The target is a bacterial HTH cro/C1-type domain-containing protein, or possibly a single domain of it.

Target sequence: MENLKYNKIKVALAERDLSNKWLANKLGKTEMTVSRWVSNKCQPTIETLYKIAFVLEMEAKDLLSPIETLSNNKY

Starting nanobody: QVQLQQSGGGLVQAGGSLRLSCAASGRTSRIRIVGWFRQAPGKEREFVGGILLEFDFTTYADSVRGRFTISRDDAKATVYLQMNSLKPEDTAVYYCATADDSSINPSQSALTIWGQGTQVTVSS

Here is the predicted structure of the unmutated complex.
């Protein structure tokens, strides 16, 4: 089963020209952990999602994929 | 209905320390973040650091990381910026800022409530 893209962290980083390493350093996490979030292999905790949004200067809700997008990805 | 009153600042020699205060008054229950910014003469205002209050989580601009620390005193509704190992390039007017709309976006454009500014001058 393909990974559903629940979060938009990859897009948010790409839009800002920021690396996984940059985010890992800001949060005190490993690049492996961030890579897994970015690829949607796992999700950050809700608390960590708020911290990600804070360092990216955006709202946490905007890091979540709309339910319509998730539904459209399932044929 | 939220106001920010800044205090601290002044003149200090390079290598010295200062602590800035940012006291909130009014309806503070919707404040989620406090950001610190600075503006040197002839330069754009720049982000220094911020605190996400609910999680006691801080972040800093690379130029000040390791030297500046944000802390808070909830009983006084006050956030502090502890500035250590000050350099002449830290000379600027420092501002604290927030929004009273429960936003956690610390960008300069998202913050609507600003302190009056505090001059910090670091002599060599």

All structures and binding outcomes here were predicted by computer, and none was measured in an experiment.

The first candidate was V34T, in the nanobody's CDR1 (residues are numbered sequentially along each chain, not by an antibody scheme). V34 had no lasting contact with the target. Predicted binding was stronger, and this became the parent sequence on which further mutations were made. The threonine did not engage the target either, so the contacts do not explain the gain.

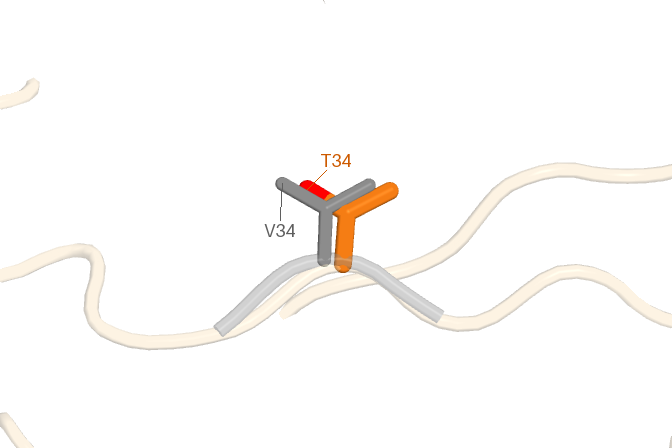
V34T, with no target residue near enough to draw; in the close-ups the old side chain is gray, the new one orange and the target blue. Only one of the repeated predictions is pictured each time, with dashes for its possible hydrogen bonds; the discussion ignores those that don't recur across predictions.

Next came I33K + I51W + L52F + F55H. Binder residues I33 and L52 rested on the target's F54, I51 grazed it, and F55 lay against the target's E47 and Y50. This candidate was a far poorer predicted binder, with no reliable bound structure. Putting charge and extra bulk around a hydrophobic contact may have disrupted it, though no one mutation can be blamed.

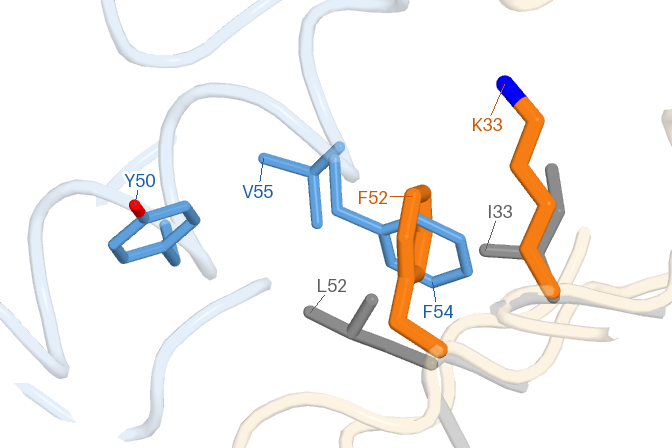
L52F and I33K, overlaid on the parent's pose, with target Y50, F54 and V55.

P106I changed a CDR3 proline that sat against the target's F54 and E57. It was predicted to bind more tightly and was carried forward. Isoleucine kept both partners, while the binder's neighboring N105 left E57 to lie against the target's M58 and form a backbone hydrogen bond with E59. Isoleucine may fit the F54 ring better, or losing the rigid proline may have let the loop settle differently.

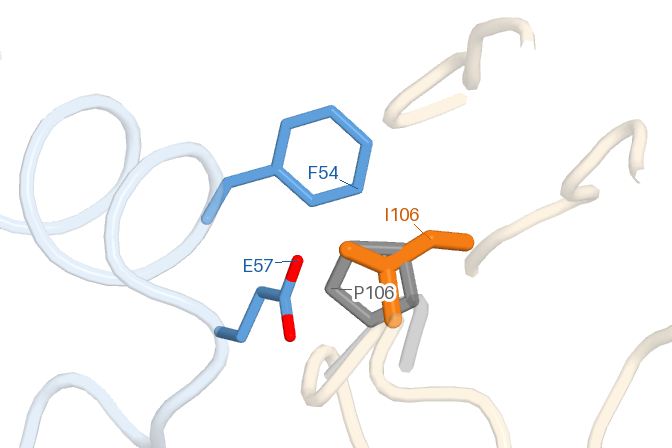
P106I beside target F54 and E57.

E54L + S103N + N105V + I106V combined one CDR2 mutation with three in CDR3. The binder's E54 had no regular partner, S103 and N105 hydrogen-bonded to the target's E59, N105 also touched M58, and I106 met F54 and E57. Predicted binding was much weaker, and the complex could not be modelled with confidence. Altering so much of CDR3 at once probably spoiled its fit.

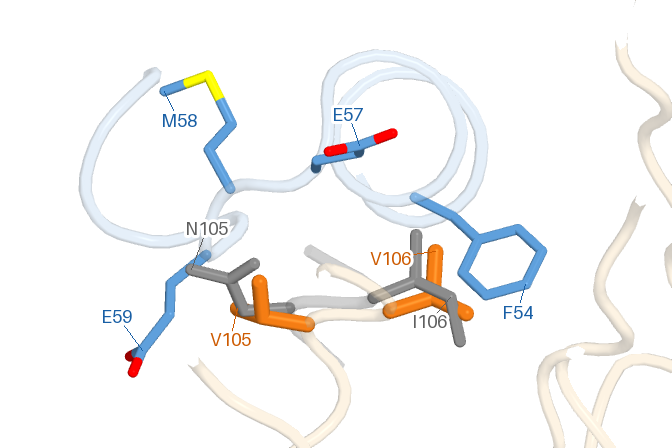
N105V and I106V with target F54, E57, M58 and E59.

S107A removed the hydroxyl from a CDR3 serine that leaned on the target's E57. Predicted binding was about the same, and the parent was kept. Alanine made the same contact, suggesting that the hydroxyl added little.

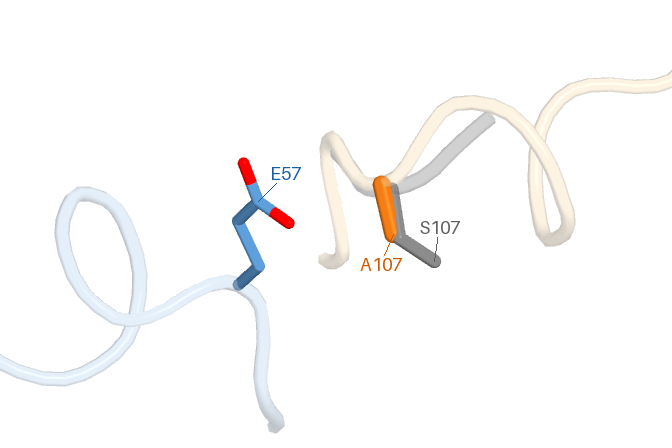
S107A next to target E57.

In CDR2, F57 lay across the target's helical residues K51, F54 and V55, and F57W enlarged its ring. The mutation was expected to hurt badly, and no convincing complex emerged. Tryptophan is also aromatic and hydrophobic, so the likely problem was shape: this site seems to fit phenylalanine closely.

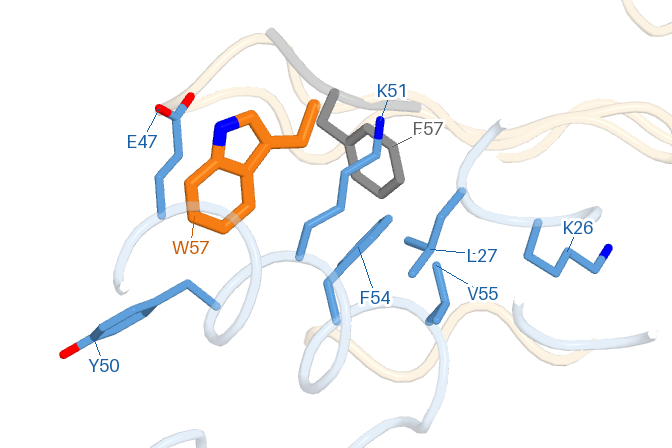
F57W among target K26, L27, E47, Y50, K51, F54 and V55.

A110S added a hydroxyl at a CDR3 position that did not reach the target. It made no real difference to predicted binding and was not adopted. The serine also stayed clear of the target. Elsewhere, the binder's N105 regained a hydrogen bond to the backbone of target E57, and I104 lost touch with target Y50, shifts that apparently mattered little or offset each other.

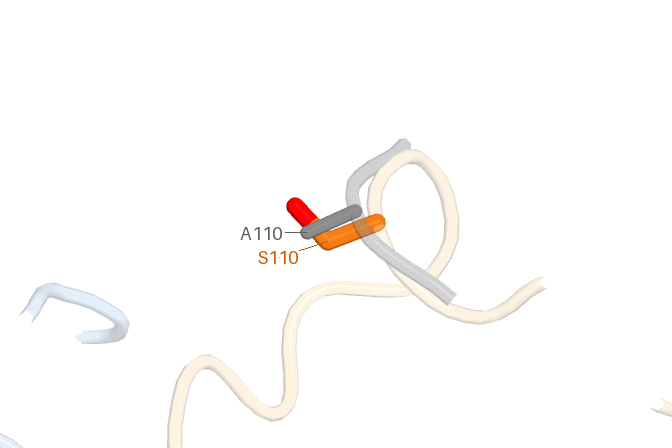
A110S, with no target residue close enough to show.

I33V + I104G + N105S + I106V made four side chains smaller. Binder I33 had touched the target's F54, I104 its Y50 and E59, N105 its M58 and E59, and I106 its F54 and E57. The candidate was predicted to bind far more weakly. V33 still reached F54, but G104 lost contact, S105 only brushed E59 and V106 only brushed F54. The hydrogen bond from binder S103 to E59 also disappeared. Together, the mutations seem to have left CDR3 too little bulk to hold the surface.

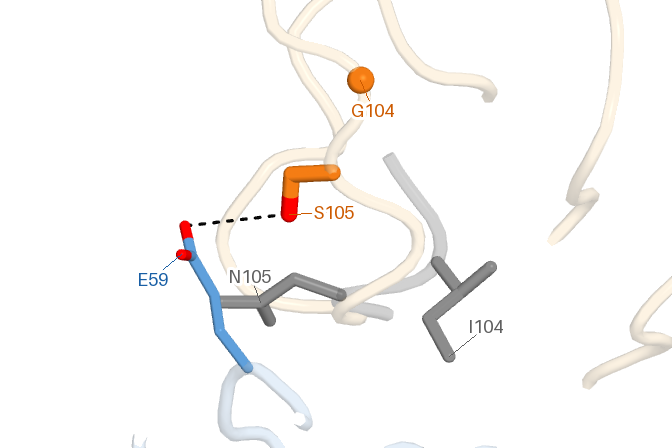
I104G and N105S near target E59, with the parent overlaid on the new pose.

L52W replaced the CDR2 leucine resting on the target's F54. The result was a much poorer predicted binder. Tryptophan actually touched more of the target, reaching Y50 and K51 as well as F54. However, binder F55 came off Y50, and S103 and I104 lost their hydrogen bonds to target E59, although N105 gained contact there. The large ring probably won its contacts by displacing neighbors that had fitted well.

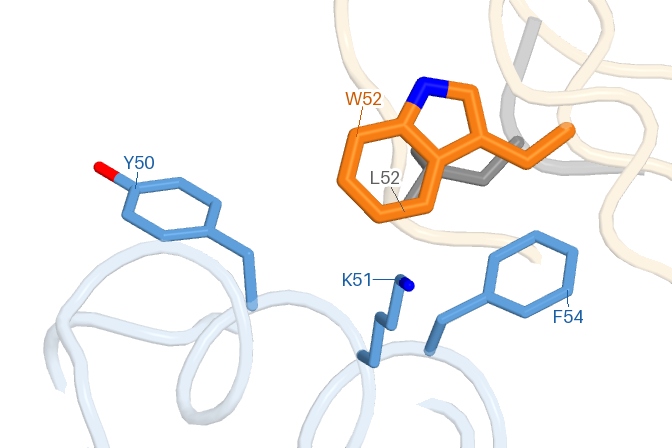
L52W with target Y50, K51 and F54.

D101S took a negative charge off a CDR3 position with no consistent target partner. Predicted binding was essentially unchanged, so the parent stayed. The serine made no contact either. Binder N105 lost its contact with target M58 and its backbone hydrogen bond to E59, which suggests that neither was essential.

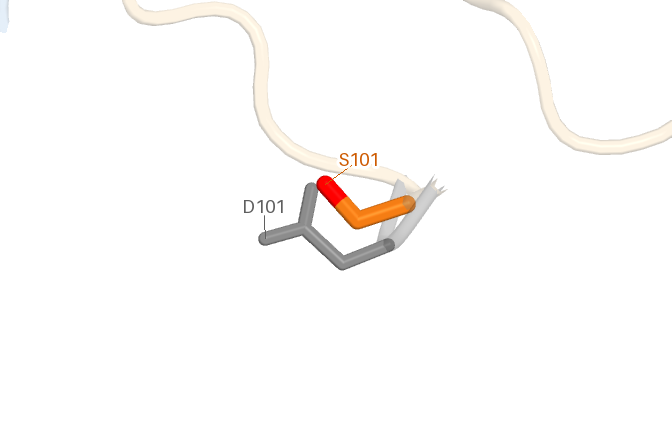
D101S, with no target residue within drawing range.

G50Y put an aromatic ring on a CDR2 glycine that only skimmed the target's F54. Predicted binding fell sharply, and the nanobody could no longer be placed reliably. Glycine has no side chain, and the space it leaves here may be needed for the two surfaces to close together.

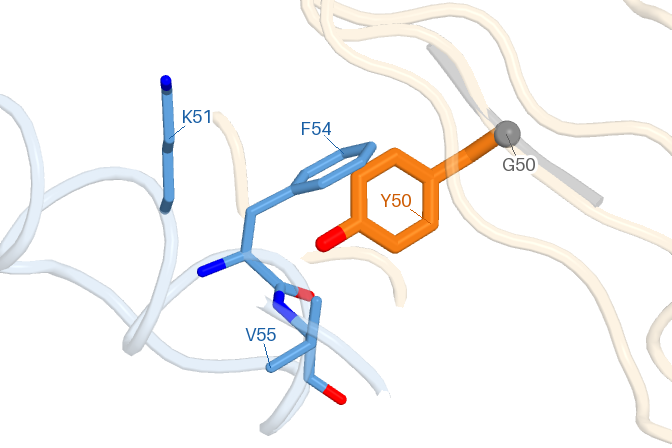
G50Y, overlaid on the parent's pose, with target K51, F54 and V55.

N105I changed the CDR3 asparagine that lay against the target's M58 and made a backbone hydrogen bond to E59. It was expected to hurt considerably. Isoleucine spread across the target's E57, M58 and E59 loop, but binder I104 lost its hold on both Y50 and E59, including a backbone hydrogen bond. A branched, greasy side chain may sit awkwardly against this acidic loop and pull its neighbor out of position.

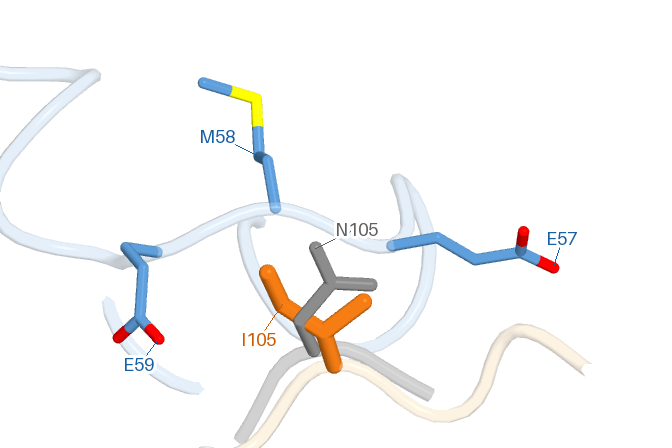
N105I against target E57, M58 and E59.

L52K exchanged the binder's leucine on target F54 for a lysine. This candidate was predicted to bind much more weakly and had no trustworthy bound structure. Burying a charge in hydrophobic surroundings is costly, and the target's nearby K51 could add repulsion. Taken with L52W, this suggests the position needs a nonpolar side chain of moderate size.

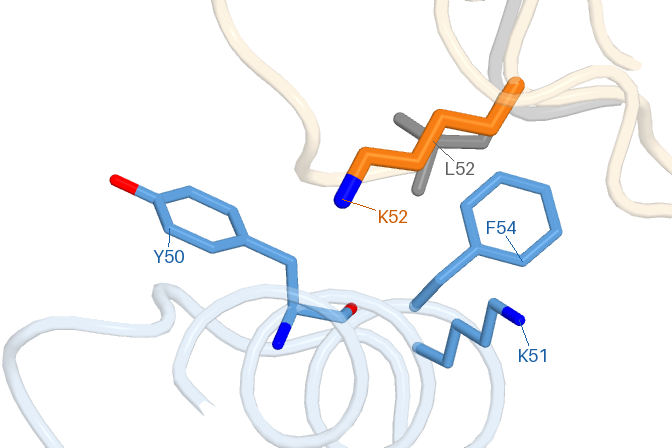
L52K near target Y50, K51 and F54.

I104V trimmed one carbon from a CDR3 residue that touched the target's Y50 and E59 and hydrogen-bonded to E59 through its backbone. Predicted binding was far weaker. Valine kept Y50 but lost E59, and binder N105 traded its backbone hydrogen bond to E59 for simple contact. Isoleucine's extra reach may be what lets this position bridge the target's helix and the loop after it.

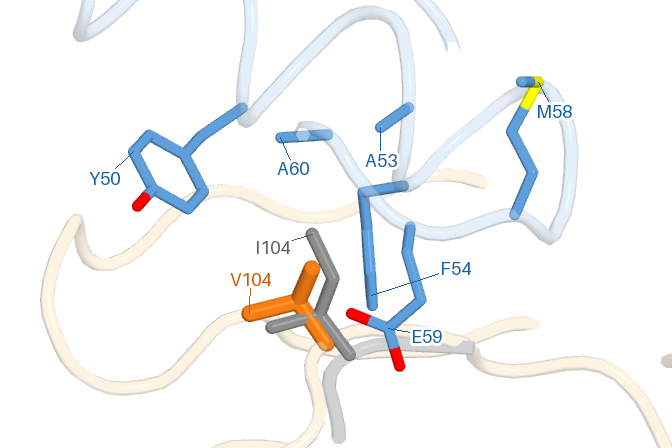
I104V with target Y50, A53, F54, M58, E59 and A60.

G50L + F57E + T59L + I106V altered several binder residues around the target's F54. G50 grazed that ring, while F57, T59 and I106 lay against it. F57 and T59 also met target V55, F57 reached K51, and I106 touched E57. The candidate was a far poorer predicted binder, without a dependable pose. Placing glutamate on a hydrophobic patch and filling the glycine's space are both plausible causes, but their effects cannot be separated.

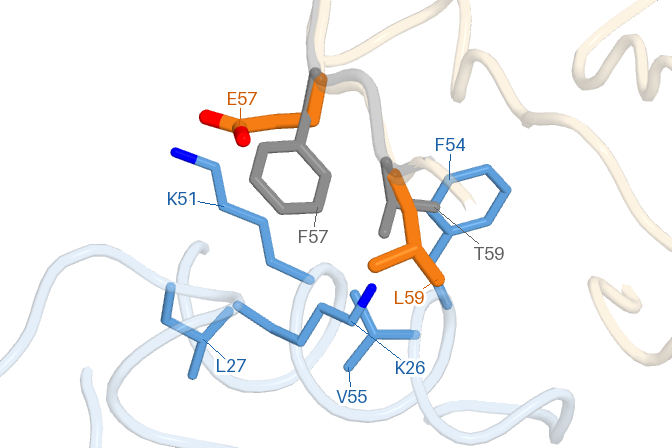
F57E and T59L, overlaid on the parent's pose, with target K26, L27, K51, F54 and V55.

F57S stripped away the binder ring that covered the target's K51, F54 and V55. Predicted binding dropped steeply, and the bound structure became uncertain. A small polar serine presumably left that patch uncovered. With both a larger and a smaller replacement faring badly on their own, phenylalanine appears to be a particularly good match.

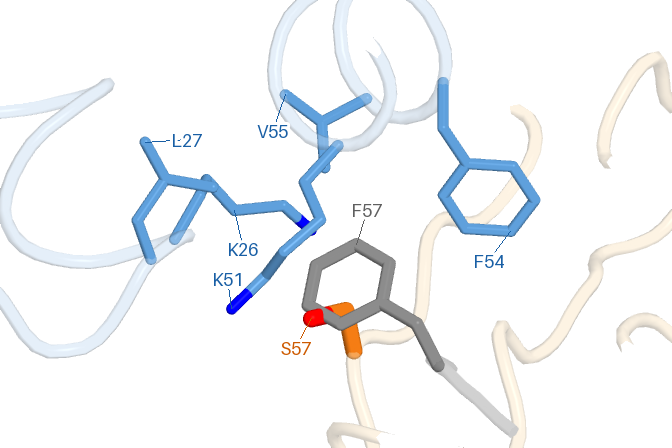
F57S with target K26, L27, K51, F54 and V55.

F55R put a positive charge in place of the CDR2 ring that lay on the target's E47, Y50 and K51. It was predicted to bind much more weakly. Arginine formed a salt bridge with E47 but gave up the ring's packing. Binder I104 also came away from target E59, and the binder's N105 changed how it bonded to that residue. An exposed salt bridge, which competes with water, was probably poor compensation for a broad aromatic contact.

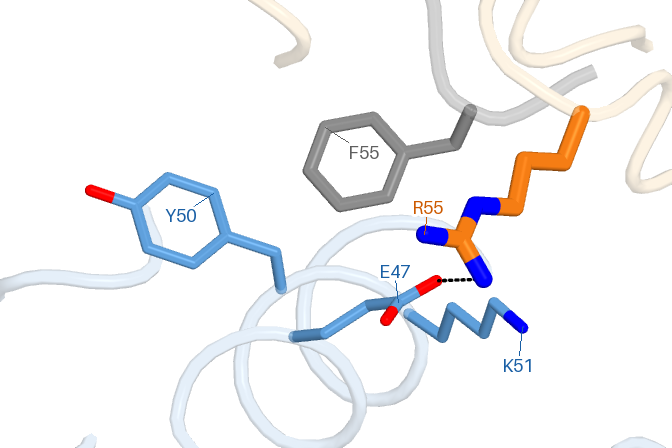
F55R with target E47, Y50 and K51.

R32K + A99N + D101S + S107A combined one CDR1 mutation with three in CDR3. Of the old residues, only S107 regularly touched the target, at E57. This candidate was a better predicted binder and became the parent sequence. A107 kept the E57 contact, the other three stayed off the target, and binder N105 lost touch with target M58, so the contacts offer no explanation. D101S and S107A had each been neutral alone, leaving R32K, A99N or the combination as possible sources, perhaps through loop shape.

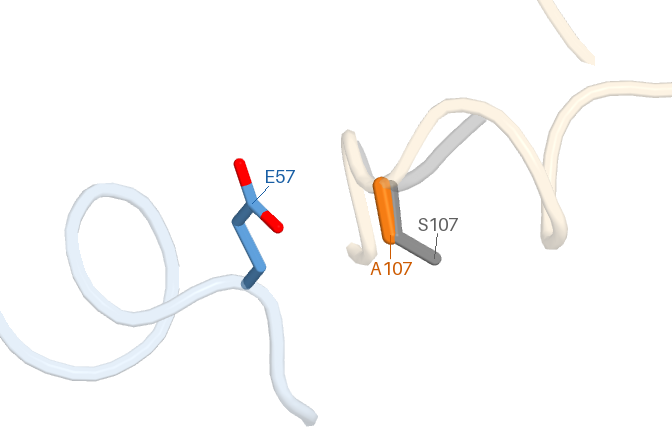
S107A, one of this candidate's mutations, beside target E57.

G50P + L52A + T59V + A107G was built on that parent. Binder G50 skimmed the target's F54, L52 rested on it, T59 met F54 and V55, and A107 touched E57. The set was expected to hurt severely, and it gave no credible complex. Proline may have distorted the CDR2 strand, and alanine would cover less of F54 than leucine, but neither was tested alone.

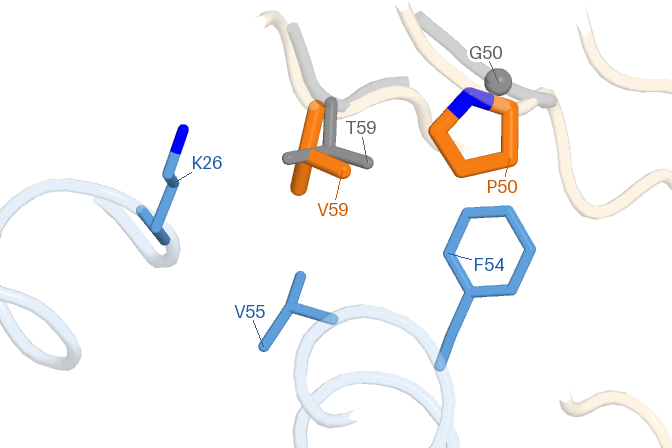
T59V and G50P, overlaid on the parent's pose, with target K26, F54 and V55.

The best design overall carried R32K + V34T + A99N + D101S + P106I + S107A. It was a far better predicted binder than the starting nanobody, and its interface was modelled with confidence.

Final sequence: QVQLQQSGGGLVQAGGSLRLSCAASGRTSRIKITGWFRQAPGKEREFVGGILLEFDFTTYADSVRGRFTISRDDAKATVYLQMNSLKPEDTAVYYCATNDSSSINIAQSALTIWGQGTQVTVSS

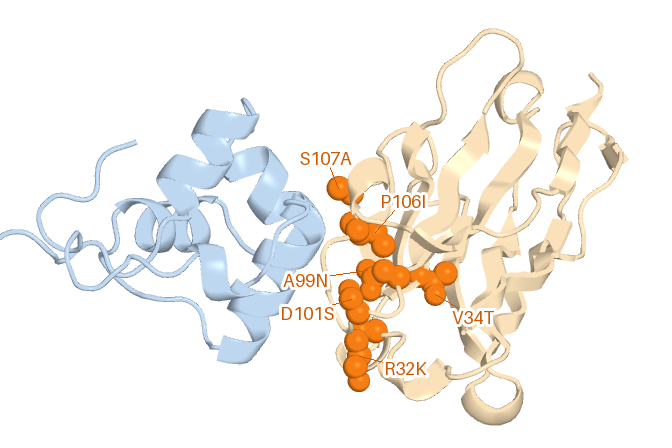
The final complex, with the target in pale blue, the binder in pale orange and side chains that differ from the start as orange spheres.

For this target, the predictions favor a snug, largely hydrophobic cover over F54 and its helical neighbors. Binder I33, L52, F57, T59 and I106 surround that ring, F57 and T59 extend onto V55, and F55 lies across the target's E47, Y50 and K51. The preferred binder side chains are phenylalanine at 55 and 57, leucine at 52, and isoleucine at 104 and 106, with glycine leaving room at 50.

Polar contacts sit at the edges. The binder's S103 hydrogen-bonds to target E59, while framework residues Y60 and D62 hold target K26 through a backbone hydrogen bond and a salt bridge. Those framework contacts were never tested by mutation, nor was binder R65, whose like charge sits close to K26. Binder position 105 did better with asparagine than isoleucine, and either serine or alanine suited 107.

The predictions argue against crowding binder positions 50, 52 or 57, shrinking 57 or 104, and putting positive charge at 52 or 55. A new contact did not pay when it came at the expense of existing ones. Apart from P106I, the predicted gains came from mild changes mostly away from the contact surface, so such positions are worth exploring while the hydrophobic center stays intact.